The target was the transcription modulator YdgT from the Tenebrionibacter/Tenebrionicola group.

Target sequence: MTVLDYLLKFRKVNTLESLEKLFDRLNYSLTNTNDIINMYRAADHRRAELVSGGRLFDPGQVPKSIWRYVQ

Starting nanobody binder, numbered sequentially along the chain: QVQLQQSGGGLVQAGGSLRLSCAASGRTSRIRSYGWFRQAPGKEREFVGGIRVVDGKTTYADSVRGRFTISRDDAKATVYLQMNSLKPEDTAVYYCATSPLFRDISDEDFYSIWGQGTQVTVSS

Co-folded model of the target and the binder:
Amino acid sequence: MTVLDYLLKFRKVNTLESLEKLFDRLNYSLTNTNDIINMYRAADHRRAELVSGGRLFDPGQVPKSIWRYVQ
Amino acid sequence: QVQLQQSGGGLVQAGGSLRLSCAASGRTSRIRSYGWFRQAPGKEREFVGGIRVVDGKTTYADSVRGRFTISRDDAKATVYLQMNSLKPEDTAVYYCATSPLFRDISDEDFYSIWGQGTQVTVSS
């Protein structure tokens, strides 16, 4: 699956708590390294959206200043 | 929380070798990458090299490529920086850092937890 495919999955949840539950489930079940990397990139992107009050960003368009609020 | 404990370092003659260690403790399952940075007096902190946890891929600054090697011991949650063929210009305080983000490994702005720093001095 692509980064965008995972991002669309993560956008179905709207809290950091629900996102981290979905992330943990995927992280436990995935075995293909490319799928894991794509999932990790999508999860980081969604974390950035959620700490920005739920504002959506296109891939590659998260402002750099936002990343310091993602833990 | 993640805590980082650095060890190694010291004084060495040019051409010599040192190995730095960075031991992580606490919630280490959230670590996505380790980075090594250094800061010489009067200079900005610079990227030295890093390692991605997911696949062990390493990246190095051009100034250290071929001389420095990063390795990781998963069981100990520890990363190492092996420094060979050391030069006086390698003299600096060396920092290890960790990131919970799967981002550009060379960008210090993506690292949230930093070690205390280790002095490396290379004499001519």
């Amino acid at each position: 699956m692509t980064v965008l495919d995972y991002l669309l999955k993560f956008r179905k949840v709207n809290t950091l708590e629900s996102l981290e539950k979905l992330f943990d489930r995927l992280n436990y079940s995935l075995t293909n390294t490319n799928d894991i990397i794509n999932m990790y990139r999508a999860a980081d992107h969604r974390r950035a959206e959620l700490v920005s009050g739920g504002r959506l960003f296109d891939p590659g368009q998260v402002p750099k200043s936002i990343w310091r609020y993602v833990q | 929380q993640v805590q980082l404990q650095q060890s190694g370092g010291g004084l060495v003659q040019a051409g010599g070798s040192l190995r730095l260690s960075c031991a992580a403790s606490g919630r280490t399952s959230r670590i996505r990458s380790y980075g090594w940075f250094r800061q010489a007096p009067g200079k900005e902190r610079e990227f030295v090299g890093g390692i991605r946890v997911v696949d062990g891929k390493t990246t190095y600054a051009d100034s250290v490529r071929g001389r420095f090697t990063i390795s990781r011991d998963d069981a100990k949650a520890t990363v190492y920086l092996q420094m060979n063929s050391l030069k006086p210009e390698d003299t600096a305080v060396y920092y290890c850092a960790t990131s919970p983000l799967f981002r550009d490994i060379s960008d210090e702005d993506f690292y949230s937890i930093w070690g205390q720093g280790t002095q490396v001095t290379v004499s001519s």

All structures and binding outcomes described here were computed, and none was measured.

## Mutant 1: P100G+L101P

Relative to the starting design, P100G+L101P in the binder's CDR3 loop was predicted to be harmful. Binder P100 had rested against target Q71, and L101 against target D44, W67 and V70, but the mutant could not be placed reliably. Glycine loosens a backbone and proline restricts it, so either substitution may have reshaped the loop.

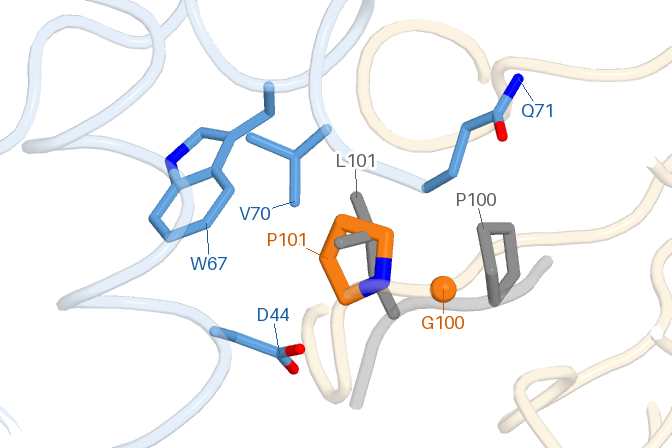
P100G+L101P near target D44, W67, V70 and Q71, with old side chains in gray, new ones in orange and target residues in blue. Here and below, any dashes link polar atoms that lie close in one sampled model; the text counts only contacts that most of the models share.

## Mutant 2: R103L

The CDR3 substitution R103L was predicted to be harmless but offered no gain, and it was not kept. Leucine lay against target W67 just as arginine had, suggesting that this contact needed the hydrocarbon part of the side chain more than a positive charge.

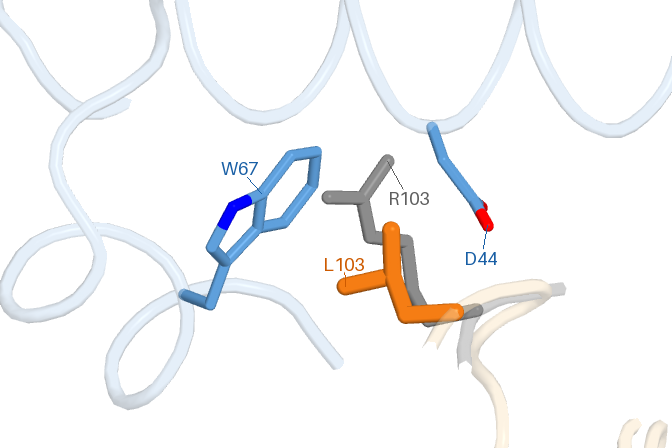
R103L beside target D44 and W67.

## Mutant 3: L101A+D107Y+F110Y

Three CDR3 substitutions, L101A+D107Y+F110Y, were together predicted to be very harmful. Binder L101 had touched target D44, W67 and V70, D107 had formed a salt bridge with target K64, and F110 had met target W67. No dependable complex emerged. Lost bulk at 101 and lost charge at 107 were plausible causes, but their shares could not be separated.

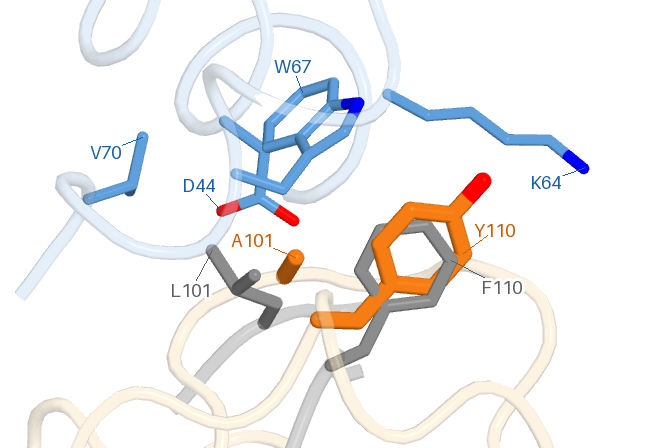
L101A and F110Y with target D44, K64, W67 and V70.

## Mutant 4: D107N

On its own, D107N in CDR3 was predicted to be harmful. The aspartate had paired with target K64, and with asparagine the binder's placement became uncertain. Because asparagine is similar in size but neutral, the result suggested that the negative charge mattered here.

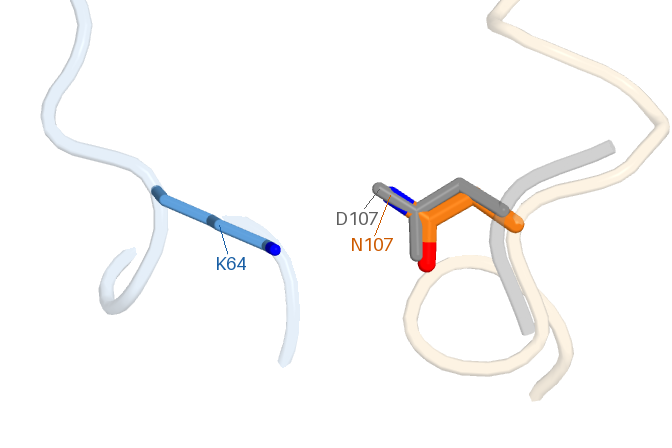
D107N next to target K64.

## Mutant 5: F110I

The prediction for F110I in CDR3 was harmful. Phenylalanine had leaned on target W67, whereas isoleucine found no lasting partner. Binder D107 and D109 also lost their salt bridges to target K64, and D109 no longer lay against that lysine. The aromatic ring may therefore have both covered the tryptophan and held the nearby acids in position.

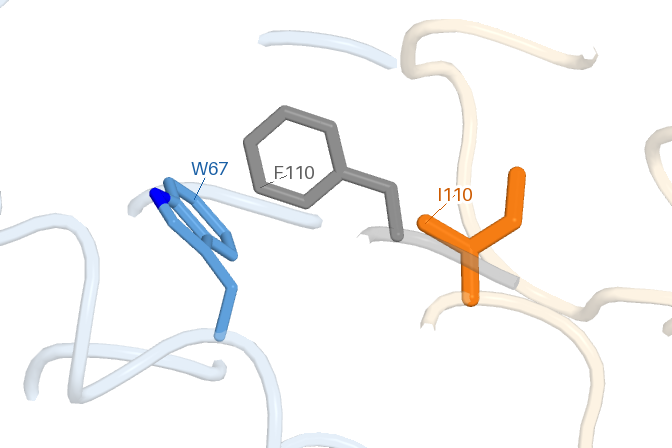
F110I alongside target W67.

## Mutant 6: L101P

L101P, this time the only CDR3 substitution, was predicted to be harmful. Leucine had spanned target D44, W67 and V70, and the proline mutant had no well-defined binding mode. Proline's short reach and constrained backbone probably suited this site poorly, which could also account for mutant 1 without implicating its glycine.

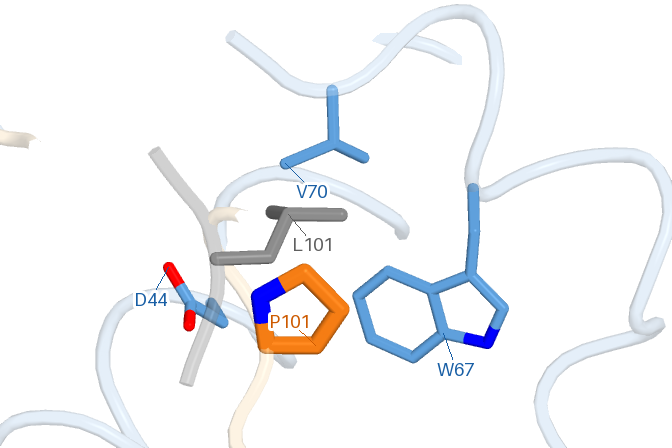
L101P facing target D44, W67 and V70.

## Mutant 7: R30S

In CDR1, R30S was predicted to be harmful. The arginine had hydrogen-bonded to the backbone of target Q71 while sitting near the positive charge of target R47. With serine, the complex could not be modelled with confidence. The long side chain's hydrogen bond may have been worth more than any relief from repulsion.

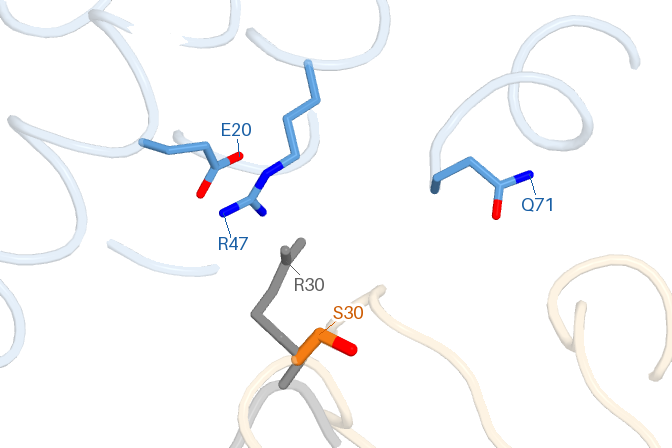
R30S with target E20, R47 and Q71.

## Mutant 8: L101H

L101H in CDR3 was predicted to be harmless, about level with the starting design, which remained the running best. Histidine retained the contacts with target D44 and W67 but not V70. Binder V54 also parted from target Y40, and binder F102 from target I37. A flat, polar ring may suit an aspartate and a tryptophan well enough to offset such losses.

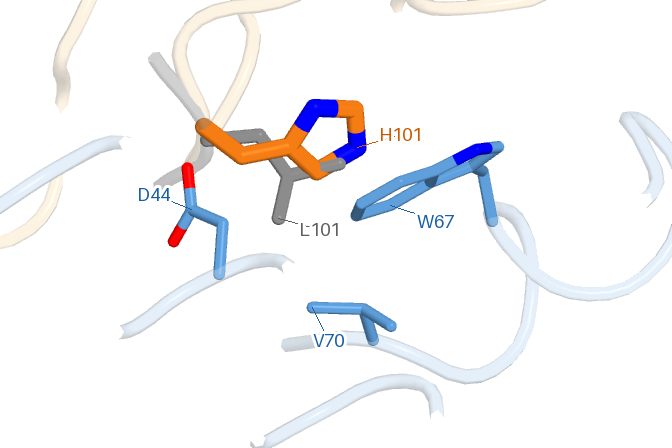
L101H among target D44, W67 and V70.

## Mutant 9: P100I+L101I

The CDR3 pair P100I+L101I was predicted to be helpful and became the running best. Binder I100 still met target Q71, and I101 still met target D44, W67 and V70, so the contacts did not explain the gain. Replacing proline may have let the loop settle better, although neither substitution was tested alone on the starting design.

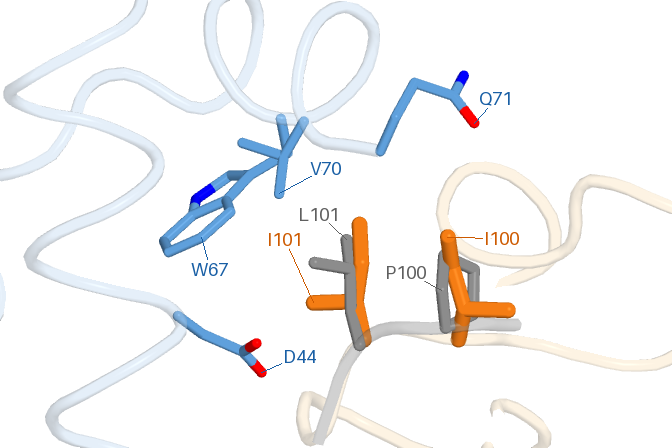
P100I+L101I against target D44, W67, V70 and Q71.

## Mutant 10: R30H+R32W+I100V

Made on the new running best, R30H+R32W+I100V was predicted to be severely harmful. In CDR1, R30 had bonded to the backbone of target Q71 and R32 had lain against target Y40, both near target R47. In CDR3, I100 had touched target Q71. The mutant yielded no trustworthy arrangement. Two rigid rings may have been poor replacements for flexible arginines, though valine could also have contributed.

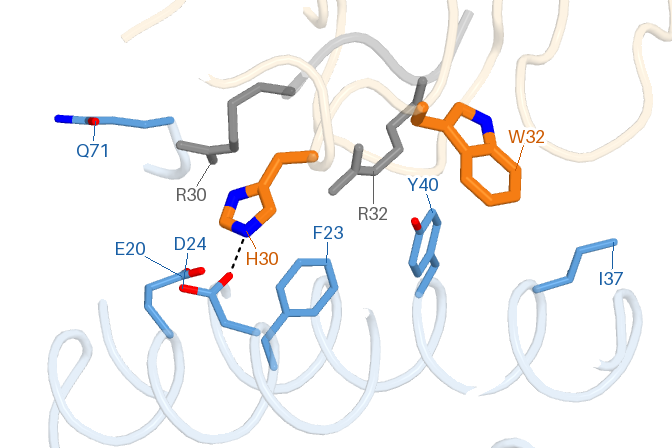
R30H and R32W with target E20, F23, D24, I37, Y40 and Q71.

## Mutant 11: D55E

D55E, in CDR2, was predicted to be harmful. Both acids only grazed target T33 and I37, but with glutamate the neighbouring binder residue V54 lost its contact with target I37. The longer side chain may have disturbed this small hydrophobic patch while adding nothing of its own.

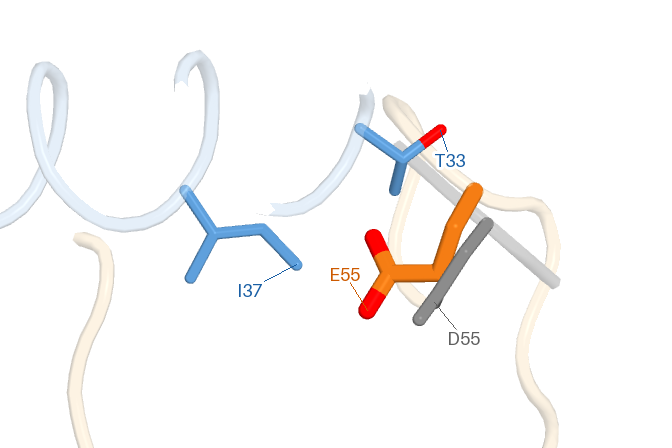
D55E near target T33 and I37.

## Mutant 12: R32N

A strongly harmful effect was predicted for R32N in CDR1. Arginine had rested on target Y40 despite the nearby positive charge of target R47, and asparagine left the binder without a reliable position. A short amide probably could not match the long, flat surface that arginine offers a tyrosine ring.

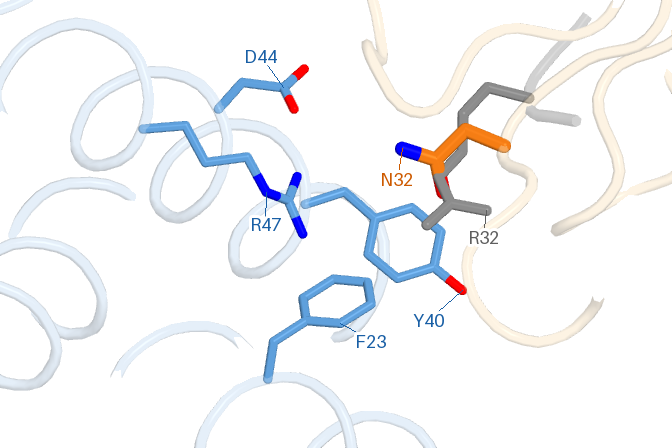
R32N with target F23, Y40, D44 and R47.

## Mutant 13: R32D

R32D, a charge reversal at the same position, was also predicted to be strongly harmful. An acid might in principle have attracted target R47, yet no credible complex was obtained. Together with R32N, this suggested that arginine's reach to target Y40 outweighed the cost of a like-charged neighbour.

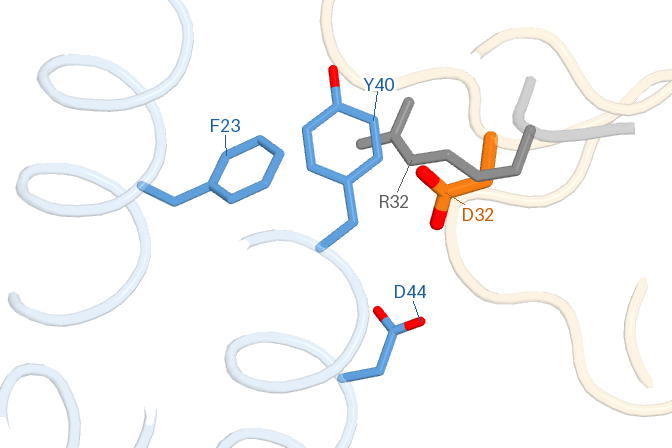
R32D beside target F23, Y40 and D44.

## Mutant 14: F102M

F102M in CDR3 was predicted to be helpful and was carried forward with I100 and I101. Methionine kept the contacts with target I37 and Y40 and the backbone hydrogen bond to target D44, but did not touch target R41. Binder R32 was also no longer close to target R47. A flexible hydrophobic chain may have fitted this helical surface better than a rigid ring.

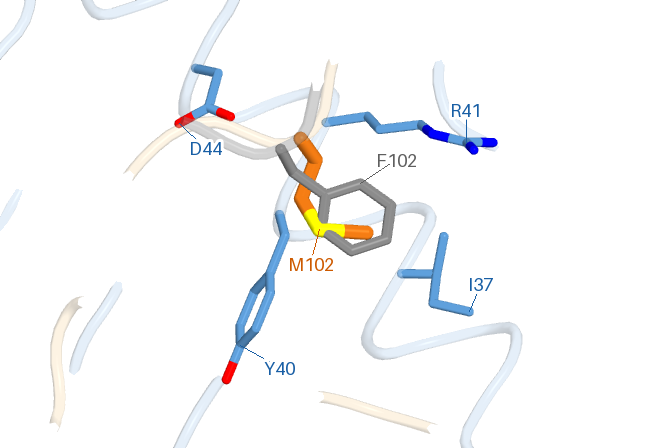
F102M against target I37, Y40, R41 and D44.

## Mutant 15: I101L

The CDR3 reversion I101L was predicted to be helpful, giving a running best with I100, L101 and M102. In this background isoleucine had reached only target D44 and W67, and leucine added V70. Binder D55 gained target T33, binder M102 exchanged target I37 for R41, and binder R30 was no longer near target R47. Leucine's shape appeared to fit better, hinting that mutant 9 had owed its gain to position 100.

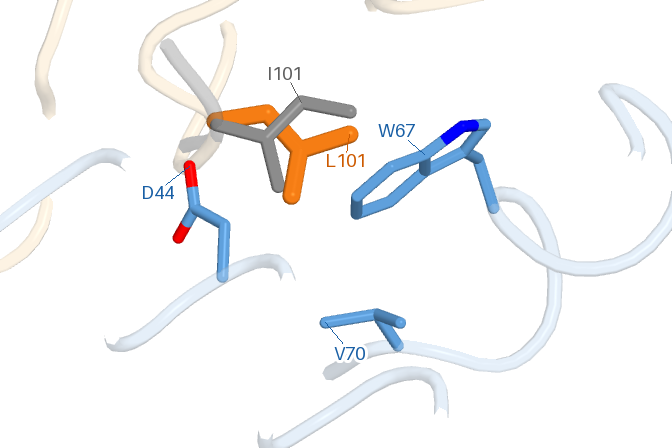
I101L with target D44, W67 and V70.

## Mutant 16: M102F

Restoring the CDR3 ring with M102F was predicted to be harmful, so methionine stayed. Phenylalanine kept methionine's contacts and added target I37, while binder V54 gained target Y40. However, binder D55 lost target T33 and binder L101 lost target D44. The ring may have won its contacts at its neighbours' expense, and methionine was now favored in two backgrounds.

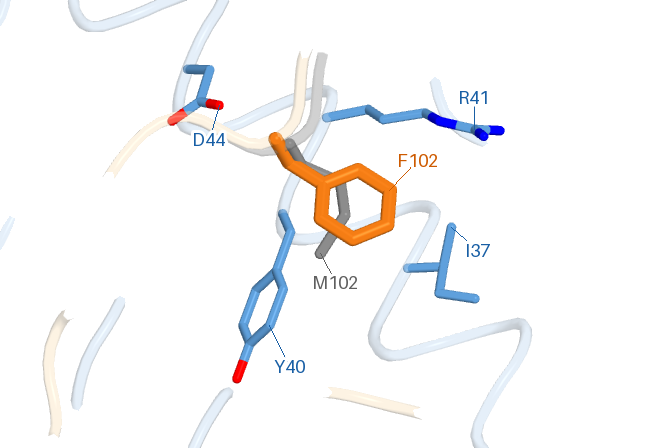
M102F near target I37, Y40, R41 and D44.

## Mutant 17: D55N+I100P+M102F

D55N+I100P+M102F, spanning CDR2 and CDR3, was predicted to be very harmful. Binder D55 had contacted target T33, I100 target Q71, and M102 target Y40, R41 and D44. The mutant's position on the target was unresolved. M102F alone had already been unfavorable, and the returning proline or the neutralized acid may have deepened the loss.

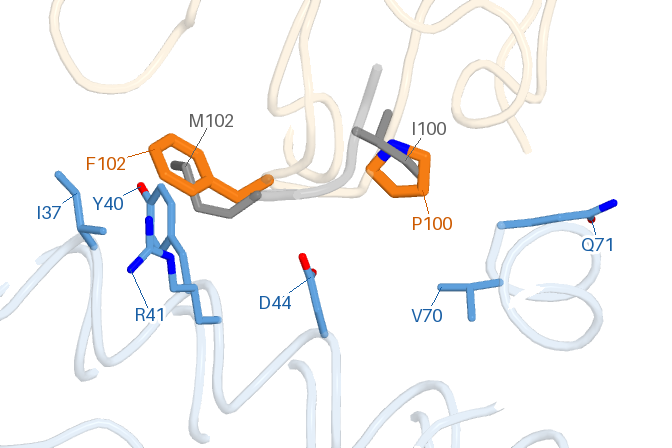
I100P and M102F with target I37, Y40, R41, D44, V70 and Q71.

## Mutant 18: M102F+R103I+D109E

For the CDR3 combination M102F+R103I+D109E, the prediction was severely harmful. Binder F102 again added target I37 and I103 stayed against target W67, but E109 only brushed target K64 and R68, losing the salt bridge that aspartate had made with K64. Binder D55 also left target T33, and binder R30 approached target R47. The broken salt bridge plausibly compounded the cost of M102F, though D109E was never isolated.

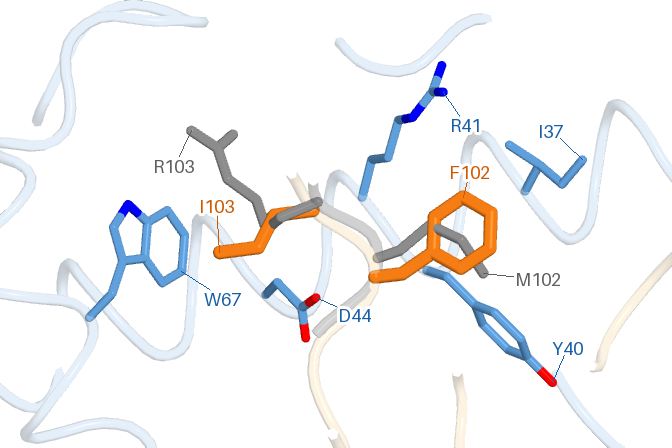
M102F and R103I beside target I37, Y40, R41, D44 and W67.

## Mutant 19: I100R+R103K+F110Y

I100R+R103K+F110Y in CDR3 was predicted to be helpful and became the running best. Binder R100 kept the contact with target Q71 and added a hydrogen bond to the backbone of target V70. Binder K103 remained on target W67, and Y110 touched target K64 as well as W67. Binder M102 regained target I37, although binder R30 and R32 were again near target R47. The added contacts at 100 and 110 were plausible sources of the gain, but no single substitution could be credited.

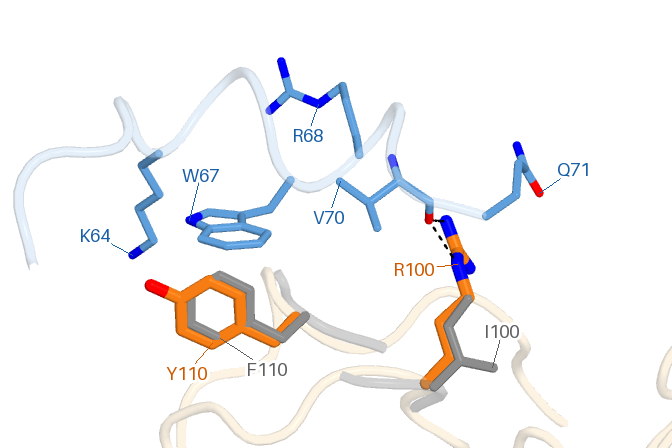
I100R and F110Y with target K64, W67, R68, V70 and Q71.

## Final design and target preferences

The overall best design was mutant 19, which differed from the start by P100R+F102M+R103K+F110Y. It was predicted to bind far better than the starting design, and its interface was modelled with confidence.

Final sequence: QVQLQQSGGGLVQAGGSLRLSCAASGRTSRIRSYGWFRQAPGKEREFVGGIRVVDGKTTYADSVRGRFTISRDDAKATVYLQMNSLKPEDTAVYYCATSRLMKDISDEDYYSIWGQGTQVTVSS

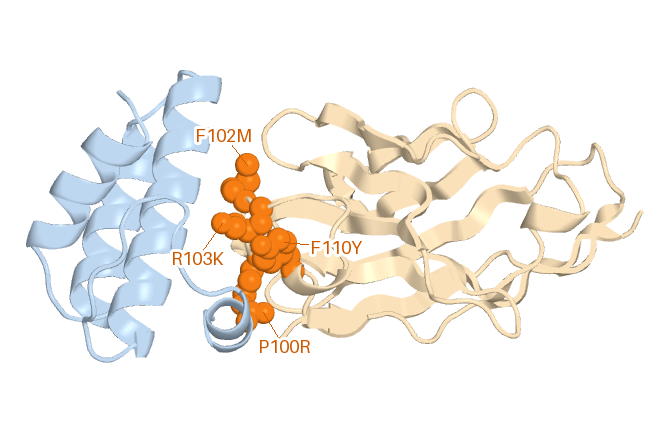
The final complex, with the target in pale blue, the binder in pale orange and side chains that differ from the start as orange spheres.

The predictions favored an interface carried mainly by CDR3. They preferred leucine at binder position 101, against target D44, W67 and V70, with histidine tolerated. At 102 they preferred methionine to phenylalanine along target I37, Y40 and R41. Target W67 was best served by an aromatic residue at binder position 110 and a side chain with a substantial hydrocarbon portion at 103, where charge appeared optional. Binder aspartates at 107 and 109 paired with target K64, and arginine at 100, tested only in combination, reached the backbone of the target's C-terminal tail.

Outside CDR3, the predictions favored keeping binder R30 and R32 despite their proximity to target R47, and leaving binder V54 undisturbed on target I36 and I37. They argued against short polar residues at binder positions 30 and 32, glutamate at 55, proline at 101, loss of the charge at 107, loss of the ring at 110 and, less certainly, a longer acid at 109.